Interviewer: What is the target?

Designer: An antibiotic biosynthesis monooxygenase from Cyanophyceae; the chain shown may be one domain of it. The binder is an 89-residue minibinder. Every structure and every binding effect we discuss is computed, not measured, so whether any design really binds is unknown.

Interviewer: Here are the two chains we start from, each numbered from its first residue.
Target: MIERRWHGKVPQHLSEKFFHYLVDTGVRETIQLPGNLGARVLKNEKDEWVHFVLVTFWRSMEDITAFAGQDLSKAVLYPEDEKYELVPDLHVEHYEVVEDFQPGVET
Starting binder: QLPLSVAEQRYIRIAVKRYREYRSGKGSEAERREDRKLYLKAVLYFYDREGEELPEELRNEEKADAIFDVFSAFLRERHPEYYEKYVNQ

Predicted starting complex, target first:
Amino acid sequence: MIERRWHGKVPQHLSEKFFHYLVDTGVRETIQLPGNLGARVLKNEKDEWVHFVLVTFWRSMEDITAFAGQDLSKAVLYPEDEKYELVPDLHVEHYEVVEDFQPGVET
Amino acid sequence: QLPLSVAEQRYIRIAVKRYREYRSGKGSEAERREDRKLYLKAVLYFYDREGEELPEELRNEEKADAIFDVFSAFLRERHPEYYEKYVNQ
């Protein structure tokens, strides 16, 4: 399983509107794609900024190409991002999920 | 010949929508300026994903019609099914 992580920050007063925008652009179509295993939106409020991390889970790196195209390291950014005063990471990171540990699960 | 990604198809949809809004002549001066700006950004994002460059002399919000001629021709040549789906409507 592959975990794709994108980070960006927006001003606190735009954060609620940005969250809905992030779901519409980064989650809704993504979780419908073959090979997507889910998504998680994380946030952290720091001073006047709200930091968002979009985490998407995939069977393989190849499956991510259906969302992001061939250059997987590039962030998928959109023209309307500016409306939210987004300060985006321009690149994303991918991690292999080596093992998942859950409370009360054997192993 | 792989299908275009979600990102690439969204860039096409944004570019076509914003150009058509601009061409409609409806809306305020500020709205039409915003449409030209978002249109050019969508085209530039698409070209970047394709590994190609929009001609430098066309990287100007004031050249919306000339940009559309080049952009639509590029789509028709390289991605004819997406040209038919999003542009030829």
Where does the binder sit?

Designer: On the target's helical stretches around Asp24 to Glu29, Thr65 to Ala68 and Pro79 to Lys83, and on the loop from Gly69 to Tyr78. That surface mixes greasy residues (Leu33, Phe67, Val76, Leu77, Tyr78, Pro79) with acids (Asp24, Glu29, Glu80, Glu82) and the basic Lys74. The binder lays two helices on it. This starting binder is the first parent.

Interviewer: The first design has four swaps: histidine in place of Arg10, asparagine in place of Arg18, arginine in place of Tyr45 and tyrosine in place of Arg49. Is it predicted to bind more strongly?

Designer: No, it appears to bind more weakly, so the parent stays. In the parent, Arg10 and Arg18 form salt bridges with target Glu29 and Glu80; His10 keeps only its packing on Tyr78, and Asn18 touches nothing steadily. Tyr45 packs on Leu77, Tyr78 and Pro79, but Arg45 only grazes Leu77. Arg49's side chain hydrogen-bonds to the backbone of Ala68 and Ala75, which Tyr49 does not. Lost charge pairing probably contributes, though the four swaps can't be separated.

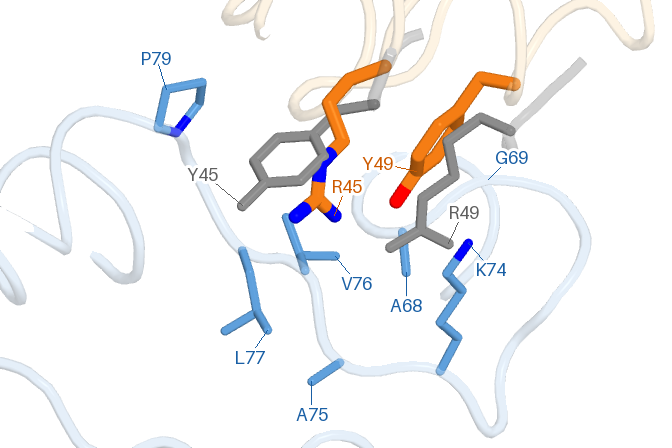
Tyrosine in place of Arg49 and arginine in place of Tyr45, with old side chains gray, new ones orange and target Ala68, Gly69, Lys74, Ala75, Val76, Leu77 and Pro79 blue. Each close-up shows one of several predicted models, with close polar atoms joined by dashes; the description keeps to bonds found in a majority of the models.

Interviewer: Next, leucine in place of Tyr11, tryptophan in place of Ile14, isoleucine in place of Ala42 and tryptophan in place of Tyr45. Does this raise, lower or preserve predicted binding?

Designer: It lowers it, by a large margin, and the parent stays. Tyr11 hydrogen-bonds to the backbone of target Leu77 and packs on Tyr78, Ile14 packs on Pro79, and Ala42 sits lightly against Pro79. With the swaps, the model finds no dependable placement, so no new contacts can be read. Three of the new side chains are larger, and crowding is a plausible cause, but no single swap can be blamed.

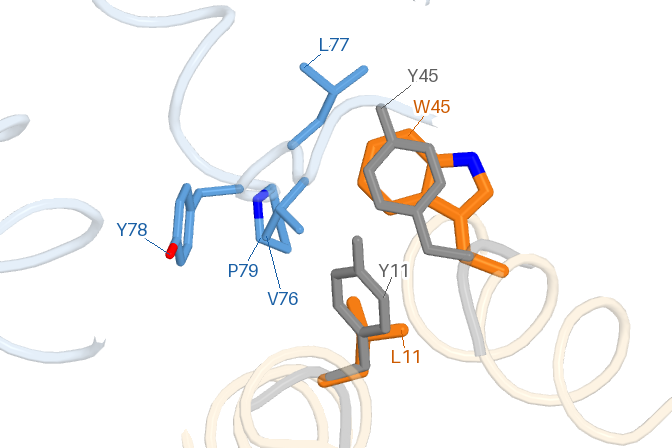
Tryptophan in place of Tyr45 and leucine in place of Tyr11, near target Val76, Leu77, Tyr78 and Pro79.

Interviewer: Good or bad for predicted binding: glycine in place of Ser5, methionine in place of Arg13, serine in place of Asp48 and lysine in place of Arg49?

Designer: Bad, and severely so; the parent stays. Arg13 and Asp48 make salt bridges with target Glu29 and Lys74, which neither methionine nor serine can replace. Ser5 has only faint contact around Thr65 to Gly69, and Arg49 holds the Ala68 and Ala75 backbone. The variant has no reliable modelled pose. Losing two charge pairs at once may explain it, but the swaps came together.

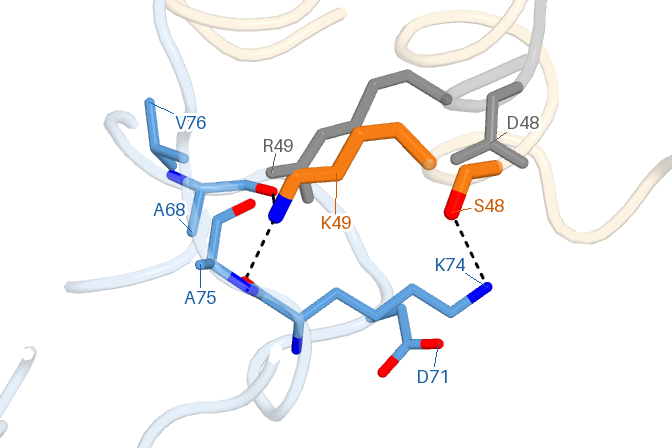
Lysine in place of Arg49 and serine in place of Asp48, near target Ala68, Asp71, Lys74, Ala75 and Val76.

Interviewer: A single swap now: phenylalanine in place of Tyr45. Is it worth synthesizing if my goal is tighter predicted binding?

Designer: No, it is predicted to bind less well, and the parent stays. Both Tyr45 and Phe45 pack on target Leu77, Tyr78 and Pro79. The only chemical change is a lost hydroxyl, and the listed contacts don't show why that matters here.

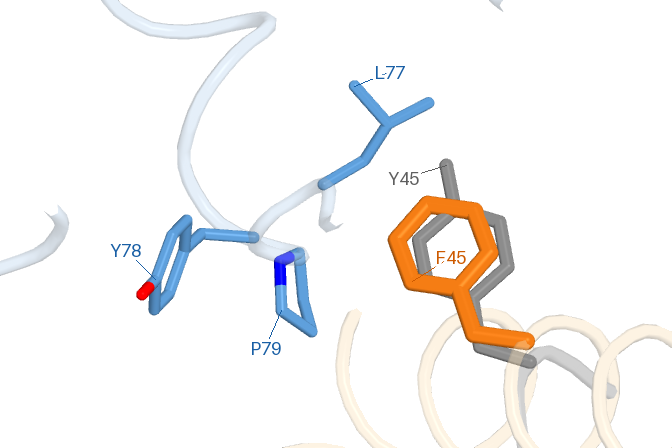
Phenylalanine in place of Tyr45, near target Leu77, Tyr78 and Pro79.

Interviewer: Another single swap: leucine in place of Lys41. Is it predicted to bind more strongly?

Designer: Yes, it appears to bind more strongly, and it becomes the parent. Lys41 packs on target Pro79 and pairs with Glu82. Leu41 gives up the salt bridge but keeps the packing, and Arg49 gains a hydrogen bond to Lys74's backbone and packing on Val76. A greasy side chain probably suits Pro79 better than a charged one.

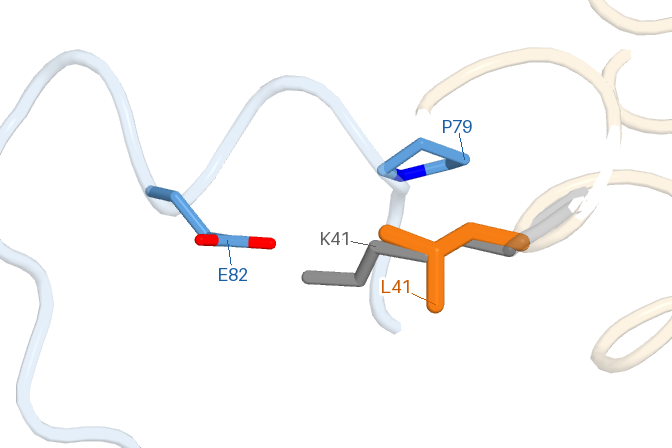
Leucine in place of Lys41, near target Pro79 and Glu82.

Interviewer: On that parent: methionine in place of Val6, valine in place of Ala7, tryptophan in place of Ile14 and lysine in place of Leu38. Does predicted binding rise, fall or hold?

Designer: It falls, by a lot, so the Leu41 parent stays. Val6 packs on target Glu29, Leu33 and Phe67, and Ala7 on Val76; their backbones also hydrogen-bond to the backbones of Ala66 and Phe67. Ile14 and Leu38 pack on Pro79. No trustworthy pose survives the swaps. Bulkier side chains along a close-packed helix are a likely problem, but the culprit can't be singled out.

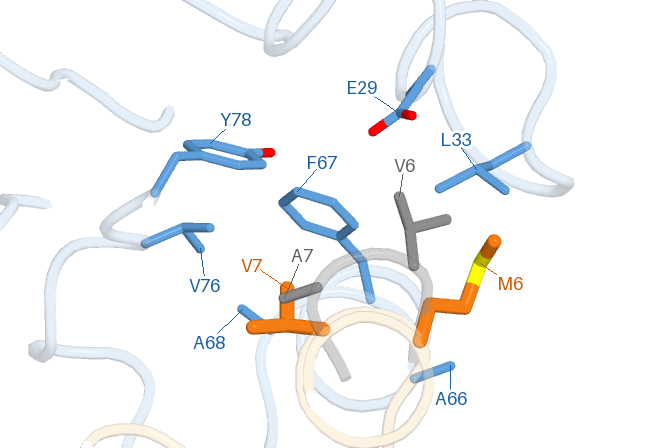
Methionine in place of Val6 and valine in place of Ala7, near target Glu29, Leu33, Ala66, Phe67, Ala68, Val76 and Tyr78.

Interviewer: Good or bad for predicted binding: leucine in place of Tyr11, tyrosine in place of Arg18 and phenylalanine in place of Tyr45?

Designer: Good; all three carry into the new parent. Leu11 loses the hydrogen bond to Leu77's backbone but still packs on target Tyr78. Tyr18 trades a salt bridge with Glu80 for packing on it and hydrogen bonds to Glu80 and Lys83. Phe45 keeps its packing. Elsewhere, Lys17 now pairs with Glu80 and Ile14 reaches Tyr78, while Arg49 loses its hydrogen bonds to the backbones of Asp71 and Lys74. The new contacts near Glu80 may outweigh the losses, but the credit is shared.

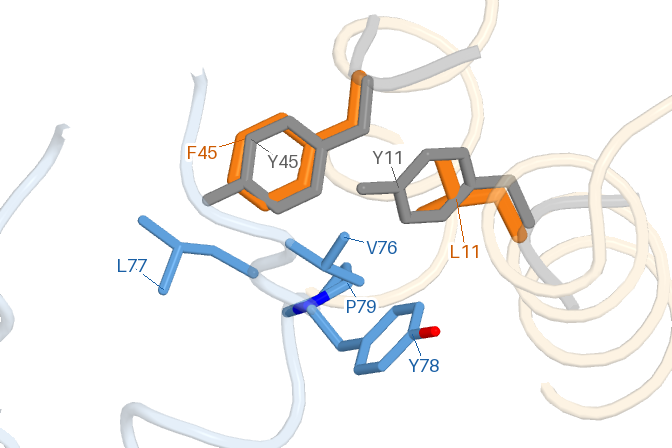
Phenylalanine in place of Tyr45 and leucine in place of Tyr11, near target Val76, Leu77, Tyr78 and Pro79.

Interviewer: Proline in place of Lys17, methionine in place of Leu38, valine in place of Asp48 and lysine in place of Arg49. Is that worth synthesizing for tighter predicted binding?

Designer: No, it is predicted to bind far less well, and the parent stays. Pro17 and Val48 lose the salt bridges with target Glu80 and Lys74. Lys49 keeps the hydrogen bond to Ala68's backbone but not Ala75's. Met38 still packs on Pro79 and adds Glu80. Proline also disrupts helices, so it is a natural suspect, though not an isolated one.

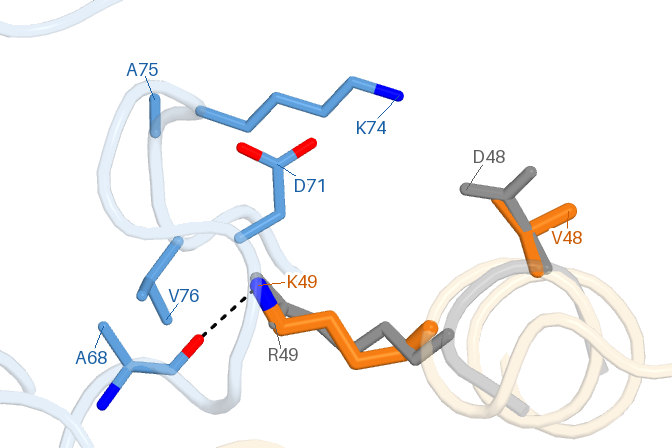
Lysine in place of Arg49 and valine in place of Asp48, near target Ala68, Asp71, Lys74, Ala75 and Val76.

Interviewer: Methionine in place of Tyr39, leucine in place of Phe45, phenylalanine in place of Tyr47 and leucine in place of Glu50. Is this predicted to bind more strongly?

Designer: Yes, it appears to, and all four swaps enter the parent. Only position 45 touches the target: Leu45 keeps Tyr78 and Pro79 but drops Leu77. Ser5 gains packing on Ala68, and Arg49 on Val76. Residues 39, 47 and 50 make no steady contact before or after, so the contacts don't settle which swap helps.

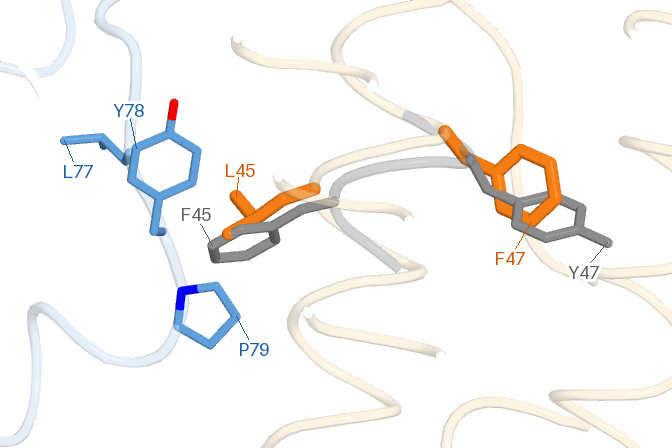
Leucine in place of Phe45 and phenylalanine in place of Tyr47, near target Leu77, Tyr78 and Pro79.

Interviewer: Tyrosine in place of Leu2, alanine in place of Arg10 and lysine in place of Arg13. Does predicted binding rise, fall or hold?

Designer: It falls sharply; the parent stays. Leu2 packs on target Gln70. Arg10 bridges Asp24 and Glu29 while packing on Thr25 and Tyr78, and Arg13 also pairs with Glu29. The variant gets no dependable pose. Alanine cannot supply Arg10's charge, which probably hurts, but the three swaps are not separated.

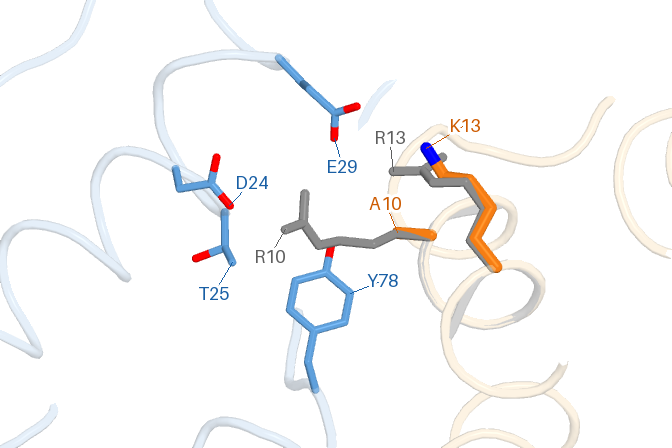
Alanine in place of Arg10 and lysine in place of Arg13, laid onto the earlier design's pose near target Asp24, Thr25, Glu29 and Tyr78.

Interviewer: Good or bad for predicted binding: aspartate in place of Arg49, alone?

Designer: Bad, and the parent stays. Arg49 hydrogen-bonds to the backbone of target Ala68, Lys74 and Ala75 and packs on Val76. Asp49 replaces all that with one salt bridge to Lys74. The shorter side chain probably can't cover the same ground.

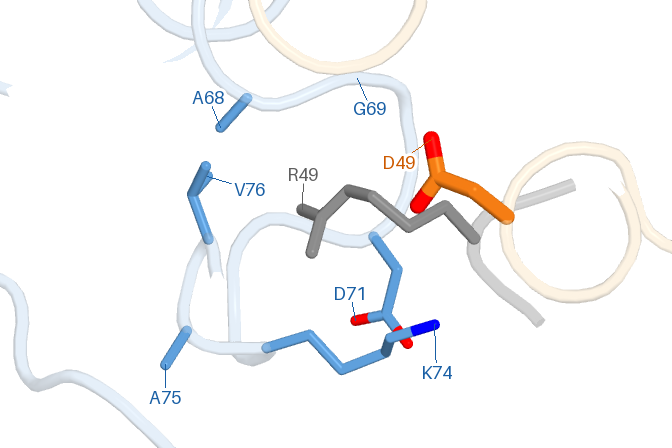
Aspartate in place of Arg49, near target Ala68, Gly69, Asp71, Lys74, Ala75 and Val76.

Interviewer: Alanine in place of Ser5: worth synthesizing for tighter predicted binding?

Designer: Probably not; predicted binding looks unchanged, and the parent stays. Ser5 packs on target Phe67 and Ala68, while Ala5 has only light contact from Thr65 to Gly69. The serine hydroxyl seems to add little.

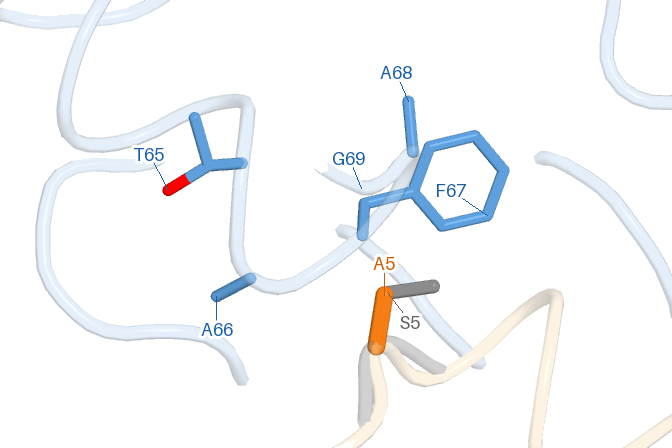
Alanine in place of Ser5, near target Thr65, Ala66, Phe67, Ala68 and Gly69.

Interviewer: Tyrosine in place of Val6. Is it predicted to bind more strongly?

Designer: No, it appears to bind more weakly, so the parent stays. Tyr6 keeps the backbone hydrogen bond with target Ala66 and packs on Leu33, Ala66 and Phe67, but leaves Glu29. The salt bridges from Arg10 to Asp24 and Lys17 to Glu80 also vanish. The larger ring probably fits less well.

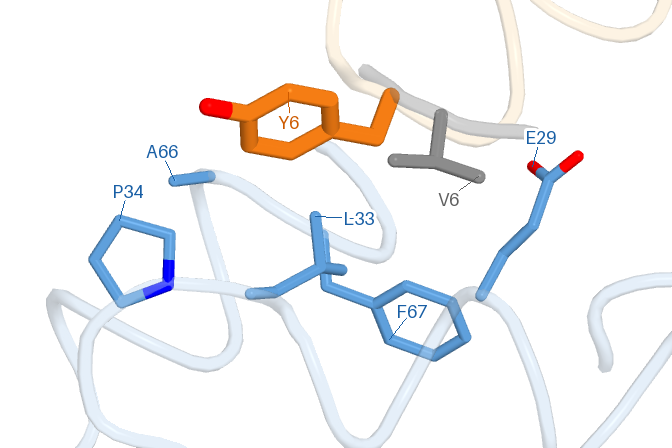
Tyrosine in place of Val6, near target Glu29, Leu33, Pro34, Ala66 and Phe67.

Interviewer: Does glutamate in place of Leu44 raise, lower or preserve predicted binding?

Designer: It preserves it, and the parent stays. Neither Leu44 nor Glu44 makes steady contact with the target, which fits the flat result.

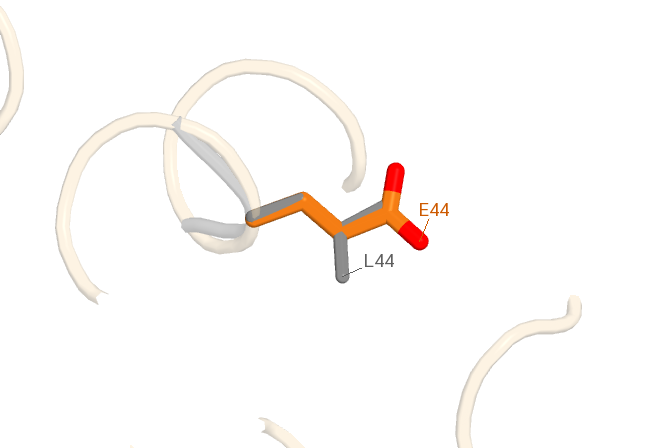
Glutamate in place of Leu44, with no target residue close enough to be drawn.

Interviewer: Good or bad for predicted binding: serine in place of Leu38?

Designer: Neither; the parent stays. Leu38 packs on target Pro79, and Ser38 only brushes it. Arg10 also loses its packing on Thr25. Neighbors such as Leu41 still cover Pro79, which may be why so little changes.

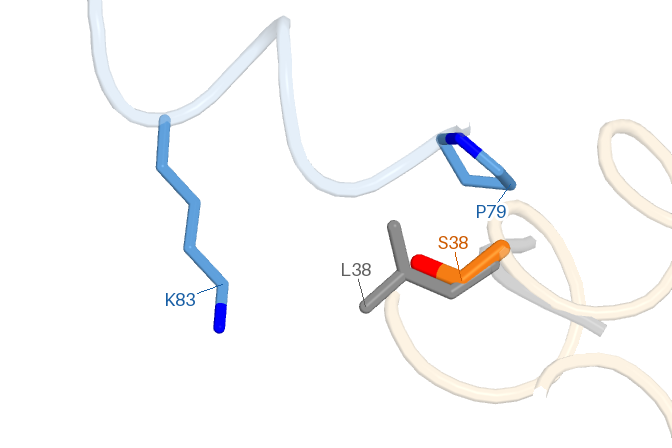
Serine in place of Leu38, near target Pro79 and Lys83.

Interviewer: Now aspartate in place of Glu8, tyrosine in place of Leu11, isoleucine in place of Leu38 and phenylalanine in place of Ala42. Is the predicted binding good enough to make it worth synthesizing?

Designer: No, it is predicted to bind far less well, and the parent stays. Leu11 packs on target Tyr78, Leu38 and Ala42 pack on Pro79, and Glu8 lightly touches Gly69. No reliable pose emerges. Phenylalanine is much bulkier than alanine, so crowding is plausible, but unproven among four swaps.

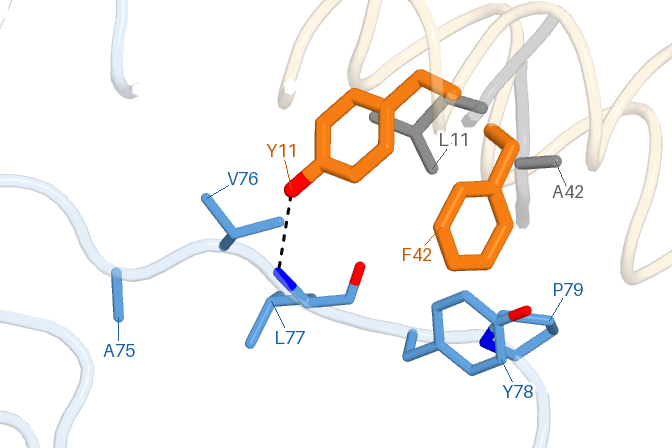
Tyrosine in place of Leu11 and phenylalanine in place of Ala42, near target Ala75, Val76, Leu77, Tyr78 and Pro79.

Interviewer: Which design finishes best?

Designer: The parent set by the swaps at 39, 45, 47 and 50, which is predicted to bind far better than the starting binder.
Final binder: QLPLSVAEQRLIRIAVKYYREYRSGKGSEAERREDRKLMLLAVLLFFDRLGEELPEELRNEEKADAIFDVFSAFLRERHPEYYEKYVNQ

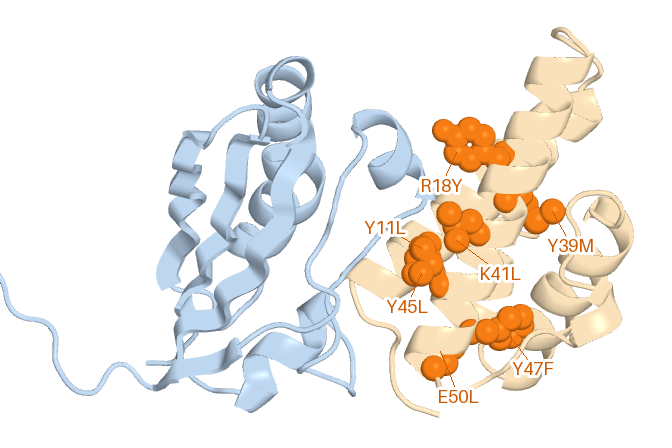
The whole final complex, with the target pale blue, the binder pale orange and the side chains that differ from the start as orange spheres.

Interviewer: So what does this target want from a binder?

Designer: The predictions favor a greasy patch on target Tyr78 and Pro79, built from Leu11, Ile14, Leu41, Ala42 and Leu45. Leu41 has the clearest support, since it was swapped alone. Position 45 depends on its surroundings: phenylalanine looks worse alone in the starting binder, yet sits within a better design later, and leucine follows in another. Position 38 tolerates serine, so its packing seems dispensable.

At the edge of helix 1, a compact Val6 is favored over tyrosine. Around the patch, the model favors long, charged or polar side chains facing opposite charges: Arg10 and Arg13 toward Asp24 and Glu29, Lys17 and Tyr18 toward Glu80, and Asp48 toward Lys74. Those roles are inferred from contacts and grouped swaps, not isolated tests. Arg49 is better supported: aspartate alone weakens predicted binding, and every group replacing that arginine is predicted to do worse too.

What to avoid is removing several charge pairs at once, or replacing Arg49. Be wary of large side chains at 14 and 42 and of proline at 17; they appear only in designs predicted to fare far worse, always with other swaps. Positions 5 and 44 look forgiving, at least toward alanine and glutamate respectively.